Researcher: A helical tyrosine, near a cysteine and a leucine-bearing loop, marks this site on a DUF968 domain-containing protein. The binder is a nanobody, numbered sequentially along its chain.

The target sequence is: MSTAAEKRYMAQVAALGCAICRRLGLGVTPAQVHHPRADAGMGQRASDFDTIPLCPYHHTGDGGFHALGPVRFAAEYGVTERELTEQTRRDVEQANTDARLW

The starting nanobody is: EVQLVESGGGVVQPGGSLRLSCAASGFAVSRAALYWYRQAAGIERELIASIFPNGRTLYVDSVKGRFTISRDNSENTMYLQMNSLRAEDTGLYYCAALILLPNGPLKKYWGQGTLVTVSS

Co-folded model of the target and the binder:
Amino acid sequence: MSTAAEKRYMAQVAALGCAICRRLGLGVTPAQVHHPRADAGMGQRASDFDTIPLCPYHHTGDGGFHALGPVRFAAEYGVTERELTEQTRRDVEQANTDARLW
Amino acid sequence: EVQLVESGGGVVQPGGSLRLSCAASGFAVSRAALYWYRQAAGIERELIASIFPNGRTLYVDSVKGRFTISRDNSENTMYLQMNSLRAEDTGLYYCAALILLPNGPLKKYWGQGTLVTVSS
């Protein structure tokens, strides 16, 4: 069961909008929270703090991570799942920092 | 209504060049993710080049340095300049556009394809 902190993080992730759409200049689109599959191979799901925001098309649609898999997704968009996780954490940290500045 | 129409395919000798065009209507090419795909006989259609609204381009390794994707926003047209063509470049070339529709969602549109044959 997710903690309050984990639920808050995932809400912040979704609020960023789709990471691929932003990266490509397609605009800010409503995002779903995606748990990276790279960390789920040992019978554990990825941490809620490792989630990334993907719109329905880039999450589960024909151009999405689940349809393409990690290799084709990276080839098509020029970014890996891990790189998106790292960028998402920086973006959430930046948003939190901006809120604290006054 | 969204339409994409490819042109410029044909027969060319190895080492030659072709320029493919993809004329778009119903949306501005400047706001879409734009793609070229190719399909050789008996093989799955493969992405070969992309250009995005922010101007970023991506190429698969097999075409890097030989092919250049570009767009002309005033003509609402995307191009693929293909140089140093090889026999393995033979195939049906498709353009595609990924567009954010009013009120979402994202939707991908395809052209009909234009045939490129590289043979001596």

Modeller: All structures and binding effects here are computed, so experiments might show something different. Initially, the nanobody's CDR2 loop meets target residues Arg23 to Leu26, Tyr77 and Gly78, while CDR3 lies against target Cys21, Thr29 and that helical tyrosine, Tyr57.

Researcher: Is Leu100Lys with Leu106Phe, both in CDR3, predicted to strengthen or weaken binding?

Modeller: Predicted to strengthen it. Leu100 only rests against target Thr29, whereas lysine hydrogen-bonds to Thr29 and the backbone of Leu26 and Val28. Phe106 keeps target Cys21 and Tyr57 and adds Leu26 and His58. Either substitution could be responsible, and this candidate becomes the parent sequence.

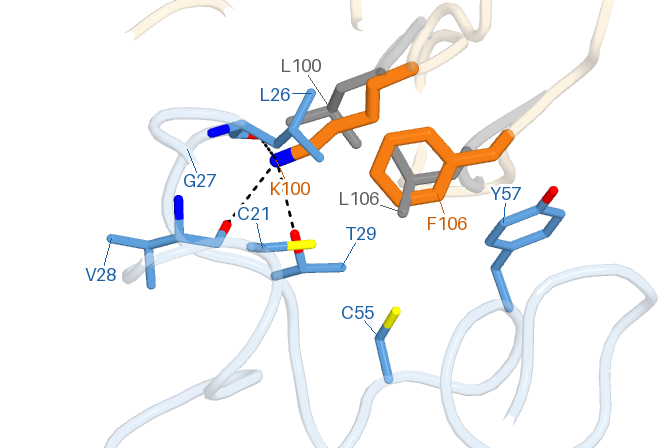
Leu100Lys and Leu106Phe, with old side chains gray, new ones orange, and target residues including Leu26, Thr29 and Tyr57 blue. In every panel, a dashed line is a polar contact in that particular model; the text follows the consensus of the predictions, so the two can differ.

Researcher: Any binding penalty from Pro53Val in CDR2?

Modeller: Yes, a large predicted penalty. Proline touches target Gly25 and Leu26. Valine loses Leu26 and takes over a backbone hydrogen bond to target Leu24 from binder Asn54. Its branched side chain may fit poorly here.

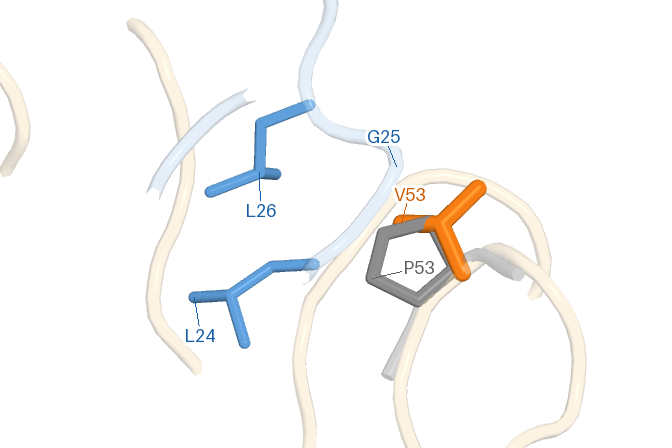
Pro53Val beside target Leu24, Gly25 and Leu26.

Researcher: What's the binding outcome of Phe52Leu with Phe106Leu?

Modeller: A large predicted reduction. In the parent sequence, CDR2's Phe52 lies against target Leu24, and Phe106 covers the patch around target Tyr57. Without both rings the candidate has no reliable placement, so its contacts are unknown.

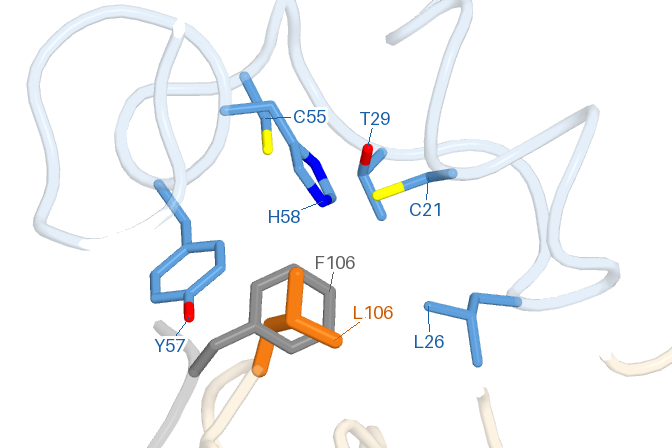
Phe106Leu near target Cys21, Tyr57 and His58.

Researcher: Does Phe106Leu alone strengthen or weaken binding?

Modeller: It is predicted to weaken it greatly. Leucine keeps target Tyr57 but loses Cys21, Leu26 and His58. In this setting the lost packing probably outweighs a new salt bridge from binder Lys108 to target Glu76.

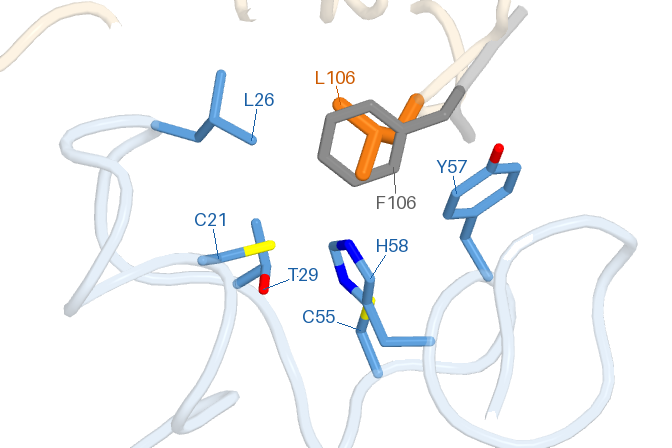
Phe106Leu among target Cys21, Leu26, Tyr57 and His58.

Researcher: Any penalty from pairing Pro53Ala with Phe106Leu?

Modeller: None; it's a predicted bonus. Ala53 touches target Gly25 and bonds backbone to backbone with Leu24, while Leu106 holds target Cys21 and Tyr57. Binder Ala33, Phe52 and Leu98 gain packing on target Leu24, Tyr77 and Leu26, respectively. Since Phe106Leu alone does badly, alanine appears to make the difference. Valine makes the same contacts at position 53, so perhaps alanine's smaller size lets its neighbours settle. Both substitutions enter the parent sequence.

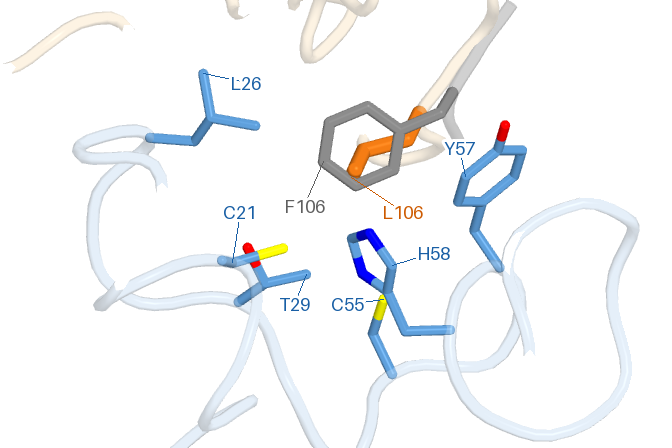
Phe106Leu with target Cys21, Leu26 and Tyr57.

Researcher: What's the outcome of Ala53Trp with Leu98Tyr?

Modeller: A steep drop in predicted binding, with no dependable pose. Ala53 sits against target Gly25, and CDR3's Leu98 against target Leu26 and Tyr57. Either larger ring might crowd the interface.

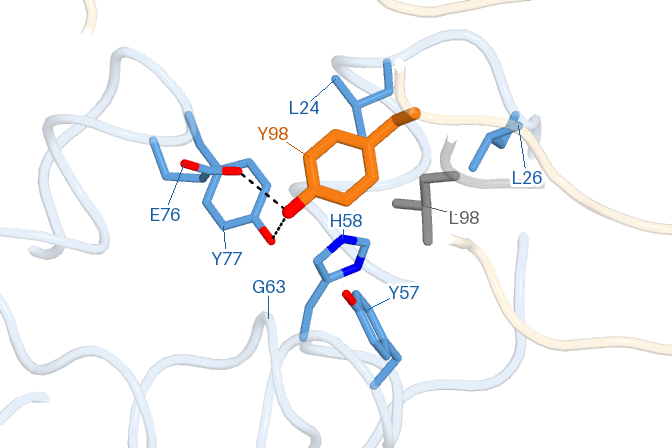
Leu98Tyr near target Leu26, Tyr57 and Tyr77.

Researcher: Do Phe52Ile and Lys100Tyr together strengthen or weaken binding?

Modeller: They are predicted to weaken it sharply. They replace both the ring lying on target Leu24 and Tyr77 and the lysine bonding to the target loop. The resulting arrangement is too uncertain to interpret.

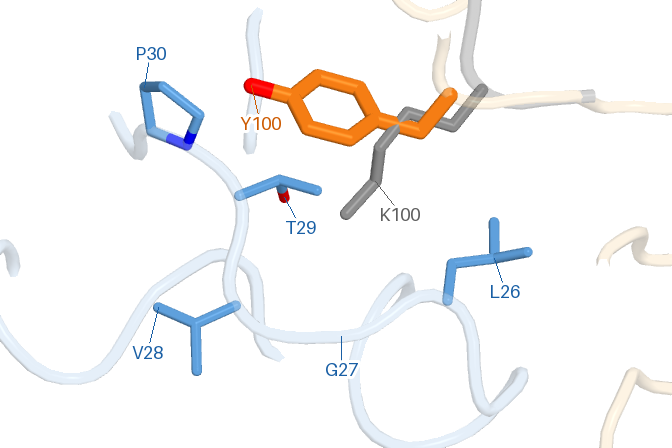
Lys100Tyr beside target Leu26, Val28 and Thr29.

Researcher: Any penalty from Phe52Ile by itself?

Modeller: Yes, a large predicted one, again without a trustworthy pose. Isoleucine is hydrophobic too, which suggests that target Leu24 and Tyr77 favor phenylalanine's reach and flat face.

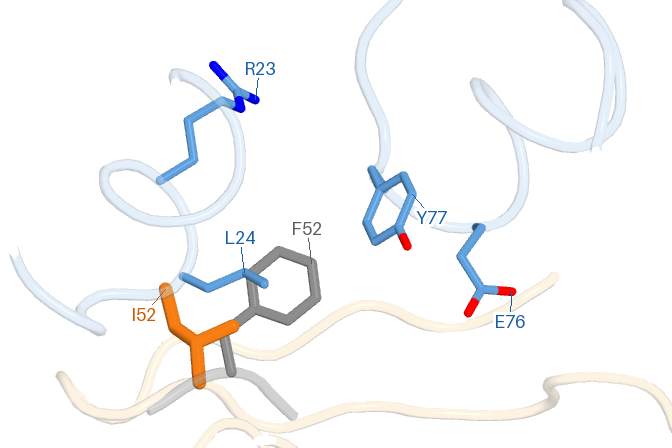
Phe52Ile near target Leu24 and Tyr77.

Researcher: What's the binding outcome of Leu58Asn in CDR2?

Modeller: A predicted reduction. The binder's leucine packs against target Tyr77 and Gly78, while asparagine instead hydrogen-bonds to the backbone of target Ala75. A polar group must shed water to form such a bond, so it may not repay the lost packing.

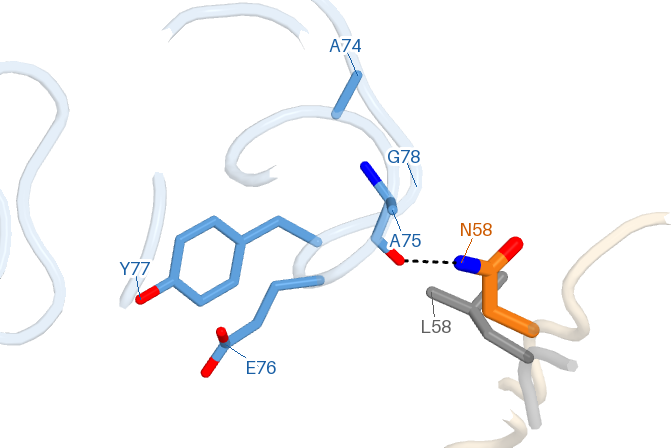
Leu58Asn beside target Ala75, Tyr77 and Gly78.

Researcher: Is Leu106His expected to strengthen or weaken binding?

Modeller: Expected to weaken it. Histidine keeps leucine's contacts with target Cys21 and Tyr57 and adds Thr29, so the contacts don't explain the decline.

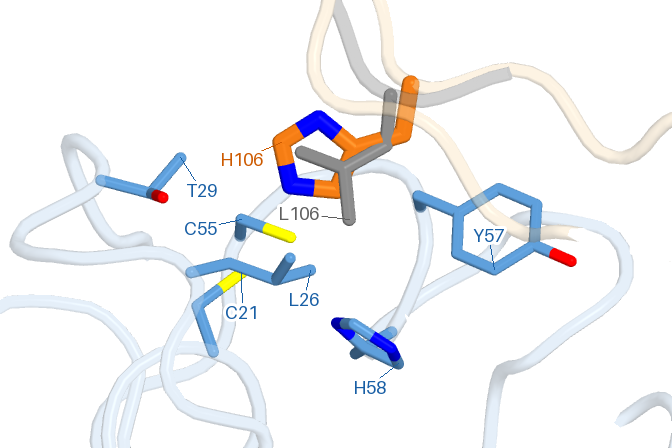
Leu106His with target Cys21, Thr29 and Tyr57.

Researcher: Any penalty from Ala33Thr, in CDR1, with Phe52Ile?

Modeller: Yes, a heavy predicted penalty. Both original residues touch target Leu24, and the candidate cannot be placed with confidence. Phe52Ile does that alone, so threonine evidently offers no rescue.

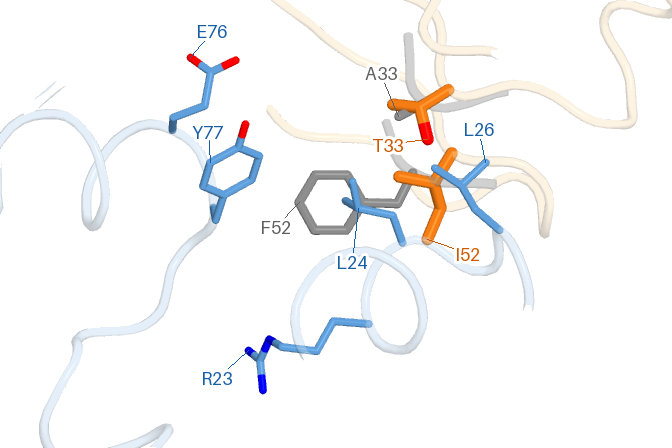
Ala33Thr and Phe52Ile near target Leu24, Leu26 and Tyr77.

Researcher: What's the outcome of Asn54Met with Lys100Phe?

Modeller: A large reduction in modelled binding. Asn54 hydrogen-bonds to the backbone of target Arg23, and Lys100 to target Leu26, Val28 and Thr29. Their replacements merely rest on target Leu24 and Thr29, respectively. Losing those bonds is a plausible cause, though the two effects can't be separated.

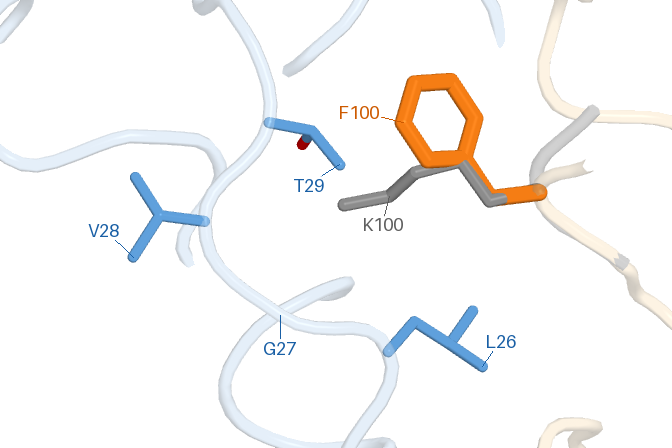
Lys100Phe beside target Leu26, Val28 and Thr29.

Researcher: Does Leu106Gln strengthen or weaken binding?

Modeller: It is predicted to strengthen it. Leucine packs against target Cys21 and Tyr57, whereas glutamine only grazes Tyr57. The binder's neighbouring Pro105 now settles onto target Cys21, Tyr57 and His58, although Lys100 loses hydrogen bonds to the target loop. Glutamine tolerates water well and may leave the patch to proline. This candidate becomes the parent sequence.

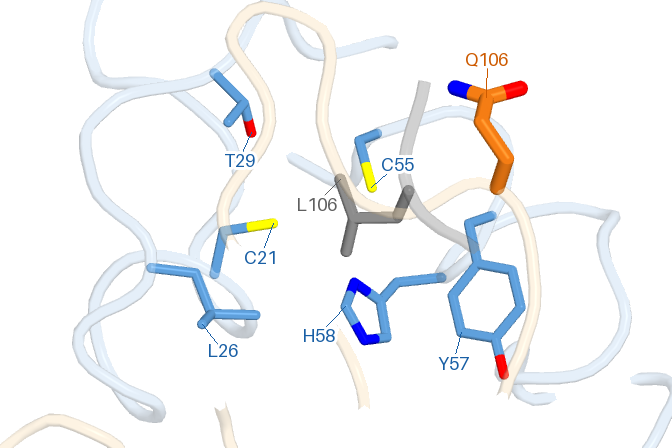
Leu106Gln near target Cys21, Tyr57 and His58.

Researcher: Any penalty from Lys100Leu with Pro105Ile?

Modeller: Yes, a large one is predicted. Position 100 shifts from target Leu26 to Thr29, and Ile105 makes no lasting contact. Binder Gln106 moves onto target Cys21 and Tyr57, perhaps a poor stand-in for proline, though either substitution could carry the cost.

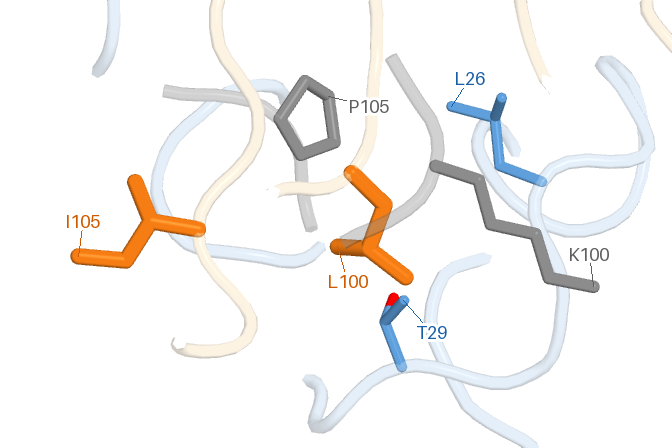
Lys100Leu and Pro105Ile with target Leu26 and Thr29, the old binder overlaid on the new pose.

Researcher: What's the binding outcome of Gly104Ser in CDR3?

Modeller: A large predicted reduction. Glycine only brushes target Cys21 and Thr29, and serine finds no stable partner, but binder Pro105 loses target Cys21 and Tyr57. Glycine allows unusual backbone angles, so it probably shapes the turn that presents the proline.

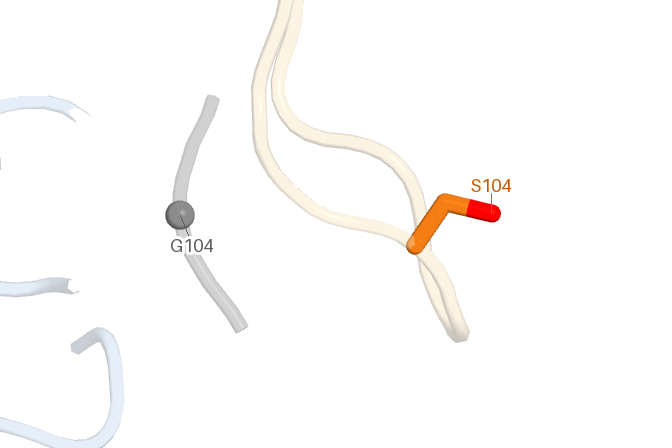
Gly104Ser, with the old binder overlaid on the new pose and no target residue close enough to draw.

Researcher: Do Leu58Val and Lys108Arg strengthen or weaken binding?

Modeller: They are predicted to weaken it greatly, leaving no credible pose. Valine may fall short of leucine's reach to target Tyr77 and Gly78, or arginine may disturb CDR3's salt bridge to target Glu76 despite keeping the charge.

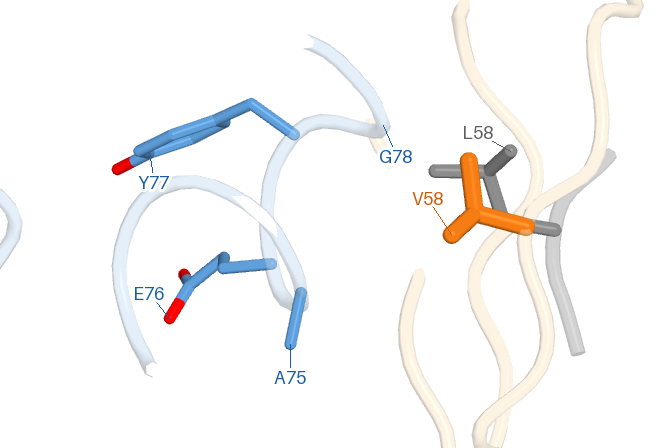
Leu58Val beside target Glu76, Tyr77 and Gly78.

Researcher: Any penalty from Phe52Asp with Lys100Arg?

Modeller: Yes, a severe predicted penalty. Asp52 keeps target Leu24 but loses Tyr77, and Arg100 leaves target Leu26 to skim Pro30. A charge against hydrophobic Leu24 is probably unfavorable, though arginine may contribute too.

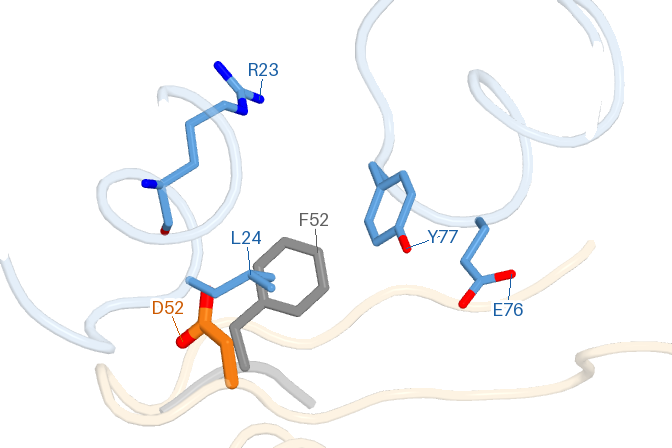
Phe52Asp near target Arg23, Leu24 and Tyr77.

Researcher: What's the outcome of Thr57Ile, in CDR2, with Pro105Tyr?

Modeller: A large reduction in computed binding. Binder position 57 has no persistent contact before or after, while Tyr105 gives up proline's hold on target Cys21, Leu26, Tyr57 and His58. That loss is a plausible cause, but no candidate isolates it.

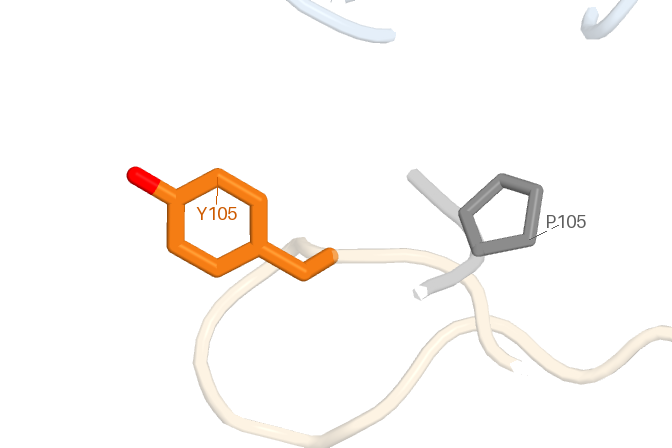
Pro105Tyr, with the old binder overlaid on the new pose and no target residue near enough to show.

Researcher: Which candidate is best overall?

Modeller: The one carrying Pro53Ala, Leu100Lys and Leu106Gln. It is predicted to bind far better than the start, with moderate confidence in its interface.

Its sequence is: EVQLVESGGGVVQPGGSLRLSCAASGFAVSRAALYWYRQAAGIERELIASIFANGRTLYVDSVKGRFTISRDNSENTMYLQMNSLRAEDTGLYYCAALIKLPNGPQKKYWGQGTLVTVSS

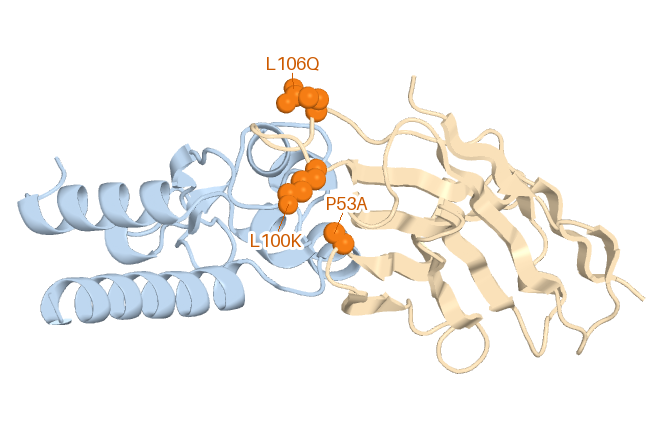
The final complex, with the target pale blue, the binder pale orange and side chains that differ from the start as orange spheres.

Researcher: What does this target want from a binder?

Modeller: In CDR2, the predictions favor aromatic Phe52 against target Leu24 and Tyr77, small Ala53 beside target Gly25, Asn54 bonding to the target backbone, and hydrophobic Leu58 on target Tyr77 and Gly78. In CDR3, they favor flexible Gly104 and polar Gln106 flanking Pro105, which covers the patch around target Tyr57. Lys100 at target Leu26 and Lys108 at target Glu76 also look worth keeping, although they, like Asn54 and Pro105, change only in pairs.

The predictions disfavor replacing the ring at binder position 52, branching or bulk at 53, asparagine at 58, serine at 104 and histidine at 106. Position 106 depends on its surroundings, so judge a substitution there by what the rest of the binder gains or loses as well.